The target is Predicted DNA-binding protein, MmcQ/YjbR family, from Flavobacterium.

Target sequence: MDIEKIDKICKDLPHVEVEIKWKSDLVYMVARKMFCVIDLEAIPTSVAFKVSNEDFDEISTQINFKPAPYFAQHKWVTVINISEISTIELKKHIVKSYELVKAKLSKKVLRDFDQ

Starting binder sequence: MSEKIEEEALREAVQEAEYYLGIFAKYEEKFKNDKDKKRKINELYKLLKEVLEGSKSATVIRKVLIILVINLNRVLQ

Every structure and every outcome described here is computed, not measured, and the predicted effects on binding could be wrong.

### Step 1: L47->Y

The parent sequence, here the starting design, receives one substitution in helix 2 of the binder, L47->Y. It ranks worse and is set aside. In the parent sequence, L47 lies against V18, E19, I20 and L26 of the target, a largely greasy patch. With Y47 the model no longer settles on a trustworthy placement, so no new contacts can be read. Tyrosine is bulkier than leucine and carries a polar hydroxyl, which may suit this patch poorly.

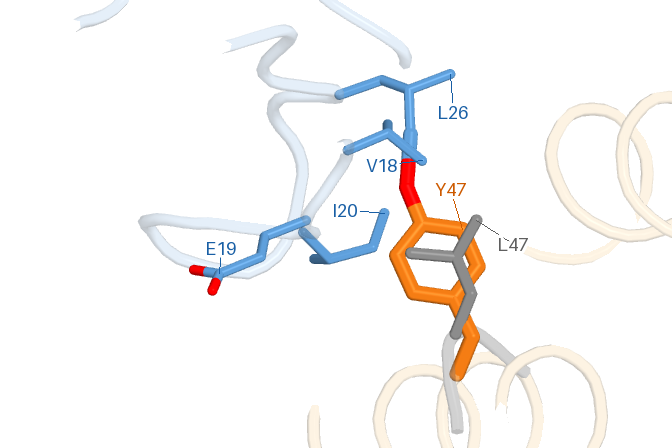
L47->Y in close-up, with the old side chain in gray, the new one in orange and target residues V18, E19, I20 and L26 in blue. Only one of the repeated predictions is pictured each time, with dashes for its possible hydrogen bonds; the description keeps to bonds found in a majority of the models.

### Step 2: E50->K / I67->L

Two substitutions arrive together, E50->K in helix 2 and I67->L in helix 3. The pair ranks better, and both changes join the parent sequence. E50 had a side-chain hydrogen bond to the backbone of target I20 and also rested on that residue; K50 keeps only the packing. I67 touched target I3 and D7, and L67 touches I3, E4 and D7. Nearby, the binder's K63 gains a hydrogen bond to the backbone of A42. The wider reach of L67 may help, but the two substitutions are not separated.

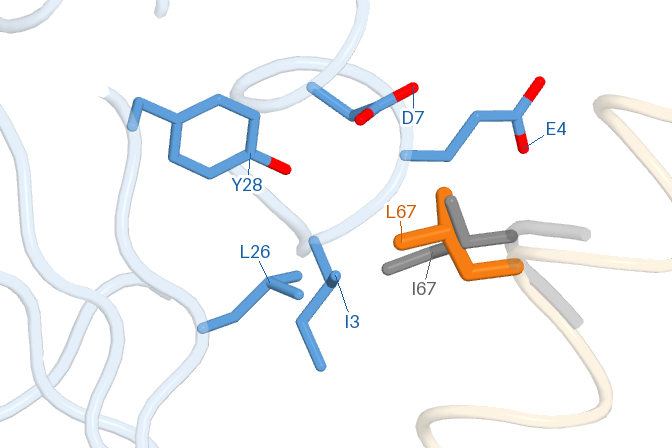
I67->L in close-up, with target residues I3, E4, D7, L26 and Y28.

### Step 3: L47->F / K63->P

This step combines L47->F in helix 2 with K63->P in helix 3. The double variant ranks far worse, and the parent sequence stands. There, L47 packs against target V18 and E19, while K63 covers I3 and L40 and hydrogen-bonds to T45 and to the backbone of L40 and A42. Neither replacement is confidently placed on the target. Proline's side chain has no charge and cannot form hydrogen bonds, so it could not replace what K63 does; how much F47 adds to the damage is unknown.

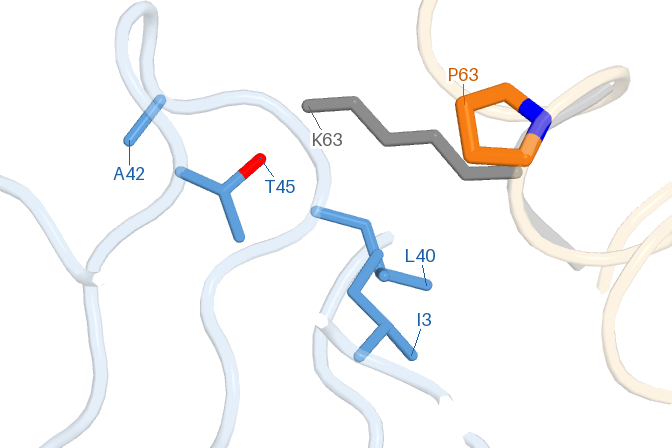
K63->P in close-up, laid onto the earlier design's pose, with target residues I3, L40, A42 and T45.

### Step 4: L44->S

A single substitution in helix 2, L44->S, is predicted to stabilize the complex by a large margin, and S44 is carried forward. Yet neither L44 nor S44 has a lasting contact with the target. The differences appear elsewhere: the binder's E43 gains a salt bridge with target K11 and packs on V18, L47 regains L26, and R74 loses its salt bridge with D7. Serine is smaller and more polar than leucine, which may suit a position that does not touch the target, but the contacts alone do not establish why the gain is so large.

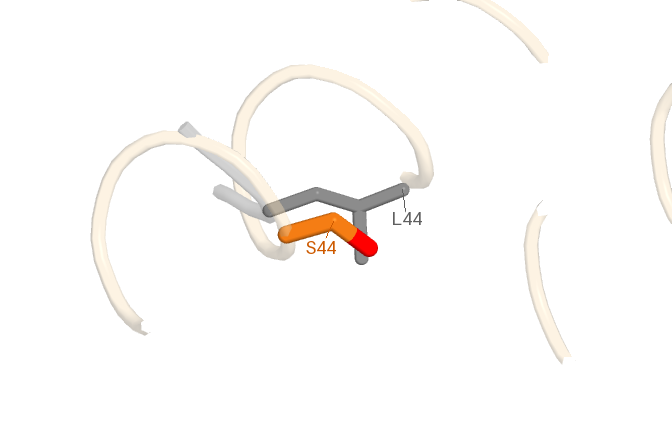
L44->S in close-up, where no target residue is close enough to be drawn.

### Step 5: K63->R

Helix 3 is tested with K63->R alone. It ranks worse than the parent sequence, which keeps K63. The listed contacts are identical before and after: packing on target I3 and L40, and hydrogen bonds to T45 and to the backbone of L40 and A42. Both side chains are positively charged, so charge is not the difference. Arginine is larger, but nothing in the contacts shows that its size is the problem.

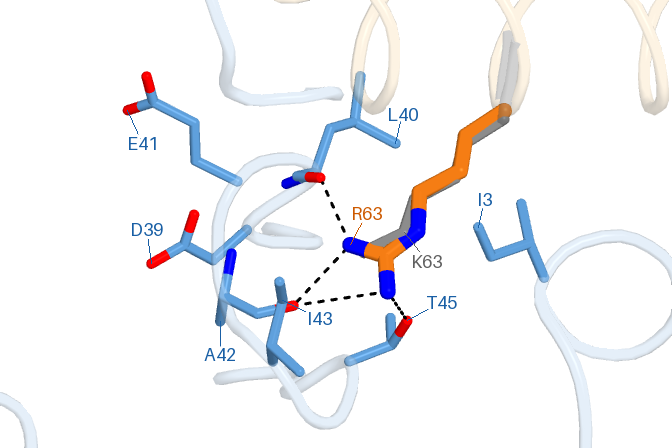
K63->R in close-up, with target residues I3, D39, L40, E41, A42, I43 and T45.

### Step 6: V51->I / G54->Q / K63->R

The same arginine returns with two helix 2 substitutions, V51->I and G54->Q. The modelled interface deteriorates, and none of the three is kept. This happens despite added contacts: Q54 packs on target K23 and hydrogen-bonds to its backbone, where G54 only grazed it. I51 stays on I20 as V51 did, R63 repeats the contacts of K63, L47 gains I20 and V64 gains L40. K63->R also ranked worse alone, so it may contribute here. The longer contact list does not explain the loss.

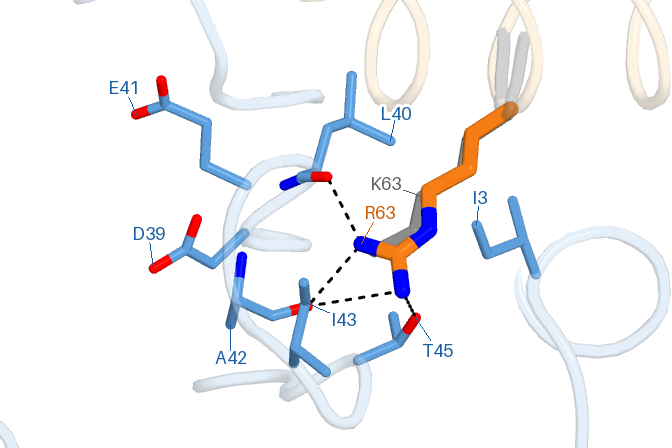
K63->R in close-up, as part of the triple variant, with target residues I3, D39, L40, E41, A42, I43 and T45.

### Step 7: V51->I / V60->A / K63->R

Now V51->I and K63->R are joined by V60->A in helix 3. This trio ranks better, and all three changes enter the parent sequence. I51 packs on target S24 as well as I20. A60 retains L40 but gives up the contacts V60 had with S24 and E41. R63 keeps its hydrogen bonds and adds packing on T45. Around them, S55 gains a hydrogen bond to S24, S57 meets E41 and V64 meets L40, while L47 loses L26 and L67 loses I3. The smaller alanine may let the neighboring loop sit closer, though no single substitution can be credited.

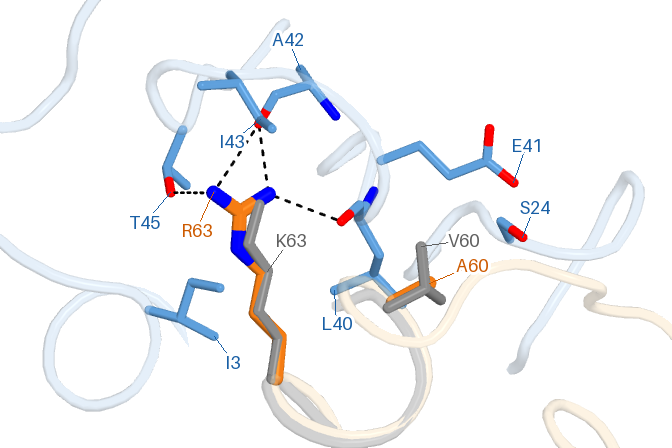
K63->R and V60->A in close-up, with target residues I3, S24, L40, E41, A42, I43 and T45.

### Step 8: E43->K / G54->L

Two helix 2 residues change, E43->K and G54->L. The pair is predicted to destabilize the complex strongly, so E43 and G54 remain. E43 had a salt bridge with target K11 and packed on V18; K43 has no lasting contact. L54 does gain packing on I20 and K23, and L47 exchanges V18 for L26, while I51 loses S24. Putting a positive charge where E43 met the positive K11 is a likely handicap, though L54 may share the blame.

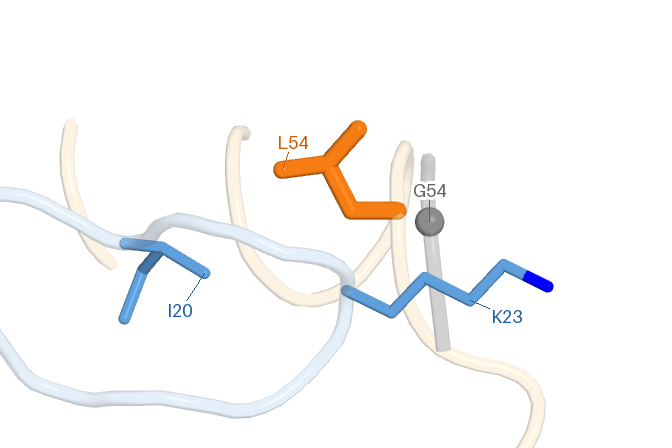
G54->L in close-up, with target residues I20 and K23.

### Step 9: G54->S / A60->E

G54->S in helix 2 is paired with A60->E in helix 3. The result ranks far worse, and the parent sequence is unchanged. G54 makes only slight contact with target K23, and A60 packs on L40. Neither S54 nor E60 can be placed with confidence. A charged glutamate is a poor match for greasy L40, which may explain part of the loss; the serine's share cannot be told apart.

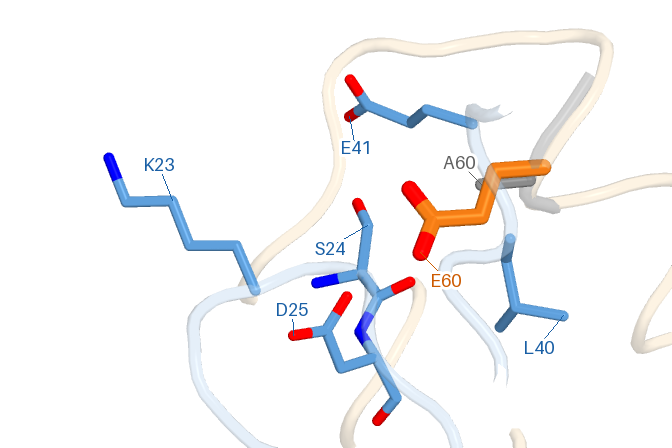
A60->E in close-up, laid onto the earlier design's pose, with target residues K23, S24, D25, L40 and E41.

### Step 10: R63->I

One substitution in helix 3, R63->I, makes the design rank far worse, and R63 stays. In the parent sequence this arginine packs on target I3, L40 and T45, and hydrogen-bonds to T45 and to the backbone of L40 and A42. I63 yields no dependable pose. Isoleucine could still offer a greasy surface, but its side chain can form no hydrogen bonds, a probable reason for the collapse.

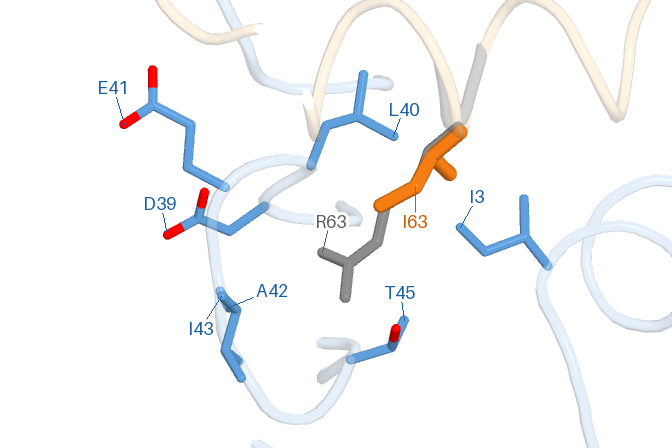
R63->I in close-up, laid onto the earlier design's pose, with target residues I3, D39, L40, E41, A42, I43 and T45.

### Step 11: I51->Y

Helix 2 receives I51->Y by itself. The modelled interface deteriorates sharply, and I51 is retained. That isoleucine packs on target I20 and S24; Y51 leaves the model without a reliable placement. The larger aromatic ring may simply be too big for the space.

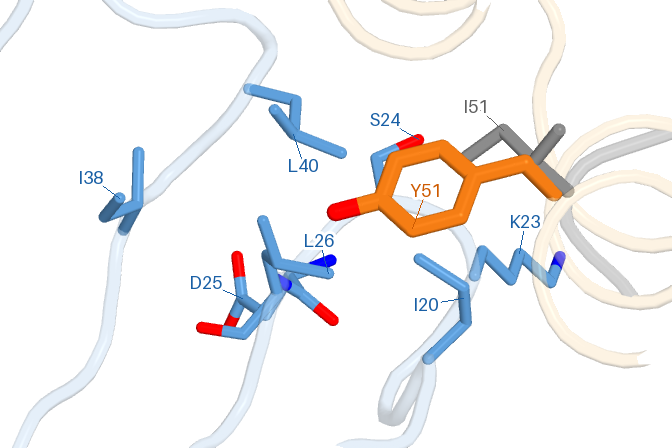
I51->Y in close-up, laid onto the earlier design's pose, with target residues I20, K23, S24, D25, L26, I38 and L40.

### Step 12: S55->A / S57->R / R74->K

Two loop substitutions, S55->A and S57->R, accompany R74->K in helix 3. Together they rank far worse, and none is adopted. S55 had hydrogen-bonded to target S24; A55, which has no hydroxyl, only brushes K23 and E41. R57 still packs on E41, as S57 did, and K74 gains a salt bridge with E4. A60 also reaches E41, and the backbone of the binder's K56 hydrogen-bonds to E41, but K56 now sits near the like-charged K23. The lost S55 bond and that repulsion are plausible costs, not proven ones.

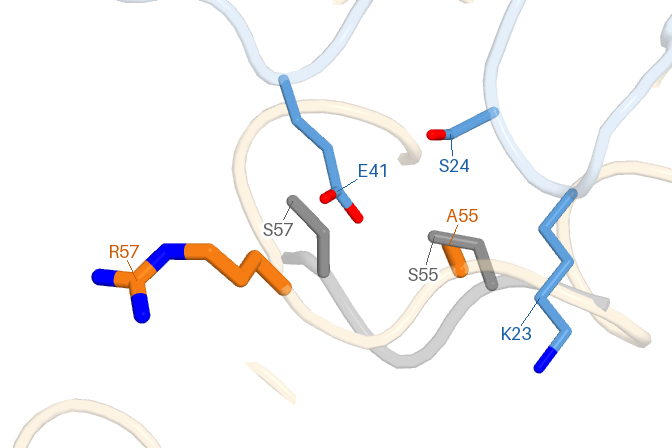
S55->A and S57->R in close-up, with target residues K23, S24 and E41.

### Step 13: Y19->E / T59->L

Helix 1 takes Y19->E while helix 3 takes T59->L. The pair ranks better, and both become part of the parent sequence. Position 19 has no lasting target contact with either residue. T59 came only slightly near target L40, whereas L59 packs on I43. Greasy contact between leucine and isoleucine offers a sensible explanation, but Y19->E might also contribute.

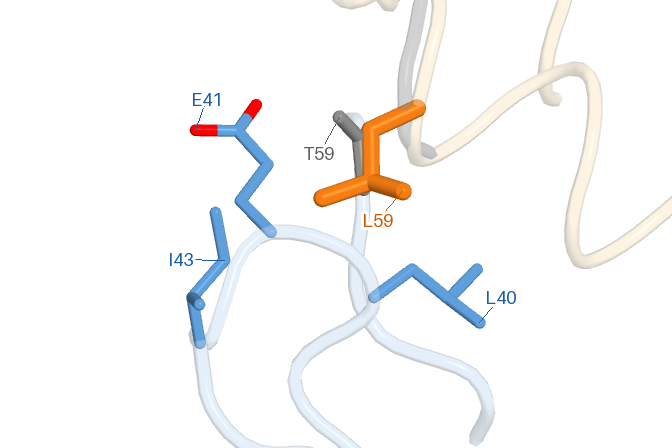
T59->L in close-up, with target residues L40, E41 and I43.

### Step 14: K46->E / K50->Q

Both substitutions, K46->E and K50->Q, lie in helix 2. The variant ranks about level with the parent sequence, which is kept. Position 46 lacks a steady target contact either way. Q50 still packs on target I20 and adds a hydrogen bond to its backbone; L47 gains L26 and L59 gains E41. Against this, E43 loses both K11 and V18, and I51 loses S24. Gains and losses may roughly cancel.

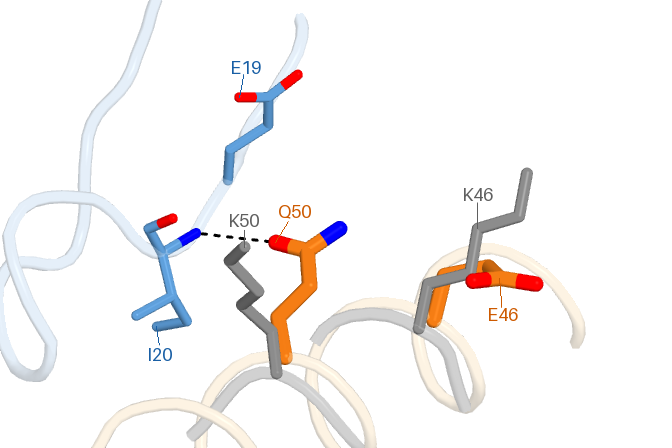
K50->Q and K46->E in close-up, with target residues E19 and I20.

### Step 15: L47->E / K50->R / V64->I

Three substitutions come together: L47->E and K50->R in helix 2, and V64->I in helix 3. The complex is predicted to be greatly destabilized, and the parent sequence remains. There, L47 packs on target V18, E19 and I20, K50 on I20, and V64 on L40. None of the replacements is confidently posed. The likeliest culprit is E47, which puts a negative charge among greasy residues and beside the like-charged E19, though the trio does not isolate it.

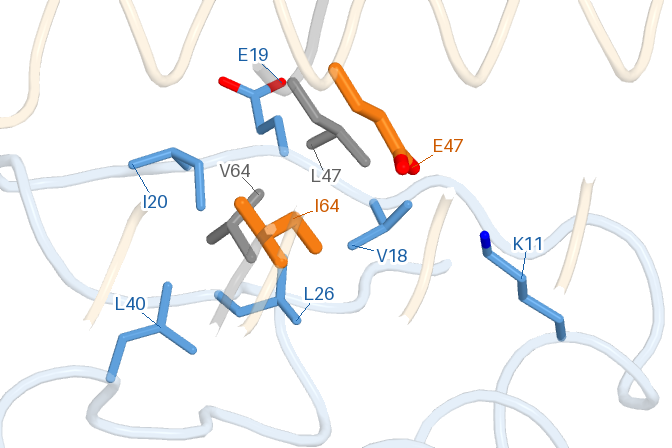
L47->E and V64->I in close-up, with target residues K11, V18, E19, I20, L26 and L40.

### Step 16: E6->K / D36->V

E6->K in helix 1 and D36->V in helix 2 leave the ranking essentially unchanged, and neither is adopted. No residue involved, old or new, has a lasting contact with the target, which fits the flat result.

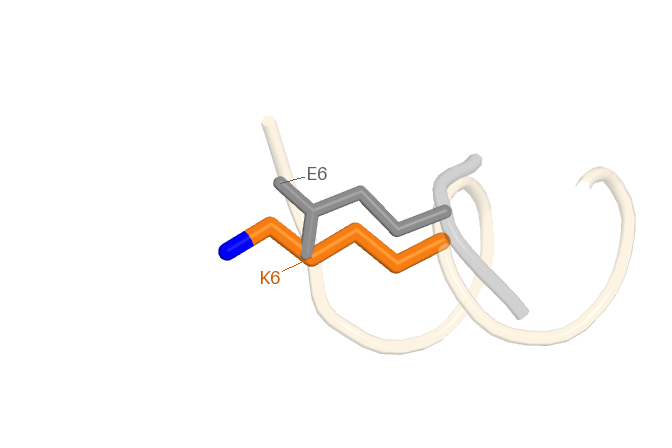
E6->K in close-up, where no target residue is close enough to be drawn.

### What this target wants from a binder

The overall best is the parent sequence from step 13, which ranks far better than the starting design.

Final binder sequence: MSEKIEEEALREAVQEAEEYLGIFAKYEEKFKNDKDKKRKINESYKLLKKILEGSKSALAIRRVLILLVINLNRVLQ

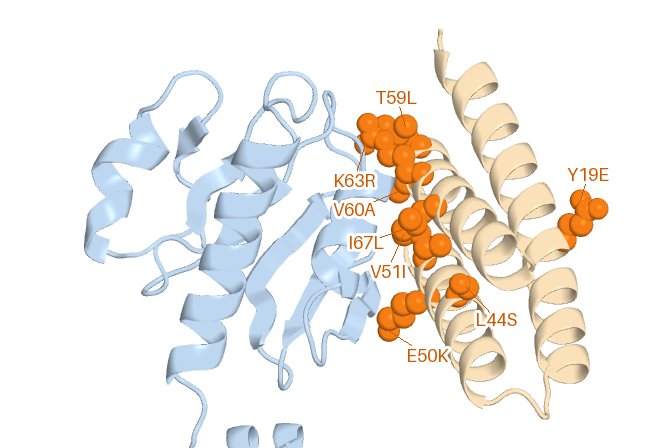
The whole final complex, with the target in pale blue, the binder in pale orange and the side chains that differ from the start as orange spheres.

The predictions favor a greasy, fitted face on helix 2. Position 47 wants leucine against V18, E19 and I20: tyrosine fails alone, and phenylalanine and glutamate fail in combinations. Position 51 suits isoleucine on I20 and S24, and tyrosine there is strongly disfavored. Position 50 is more forgiving, since lysine and glutamine both keep the contact with I20.

On helix 3, position 63 needs a long side chain that can hydrogen-bond to T45 and to the backbone of L40 and A42. Isoleucine fails there alone. Lysine or arginine can serve, although the swap to arginine ranked worse by itself and better only in company. Beside it, small alanine at 60 and valine at 64 meet L40, leucine at 59 meets I43, and leucine at 67 lies along E4 and D7. I70 on E4 and N71, bonded to D7, complete this side untested.

Some advice carries more doubt. An acid at 43 can pair with K11, and lysine there accompanied a large loss, yet step 14 lost that pairing without a drop in rank. Glycine at 54 looks worth keeping, because glutamine, leucine and serine all appeared in losing combinations, but none was tried alone. The same caution covers S55 and S57 in the loop.

Finally, residues away from the target can matter: L44->S brought a large predicted gain without touching it. The things to avoid are aromatic bulk at 47 or 51, loss of hydrogen bonding at 63 and, more tentatively, acids facing the greasy patches. Extra contacts alone are no guarantee of a better rank.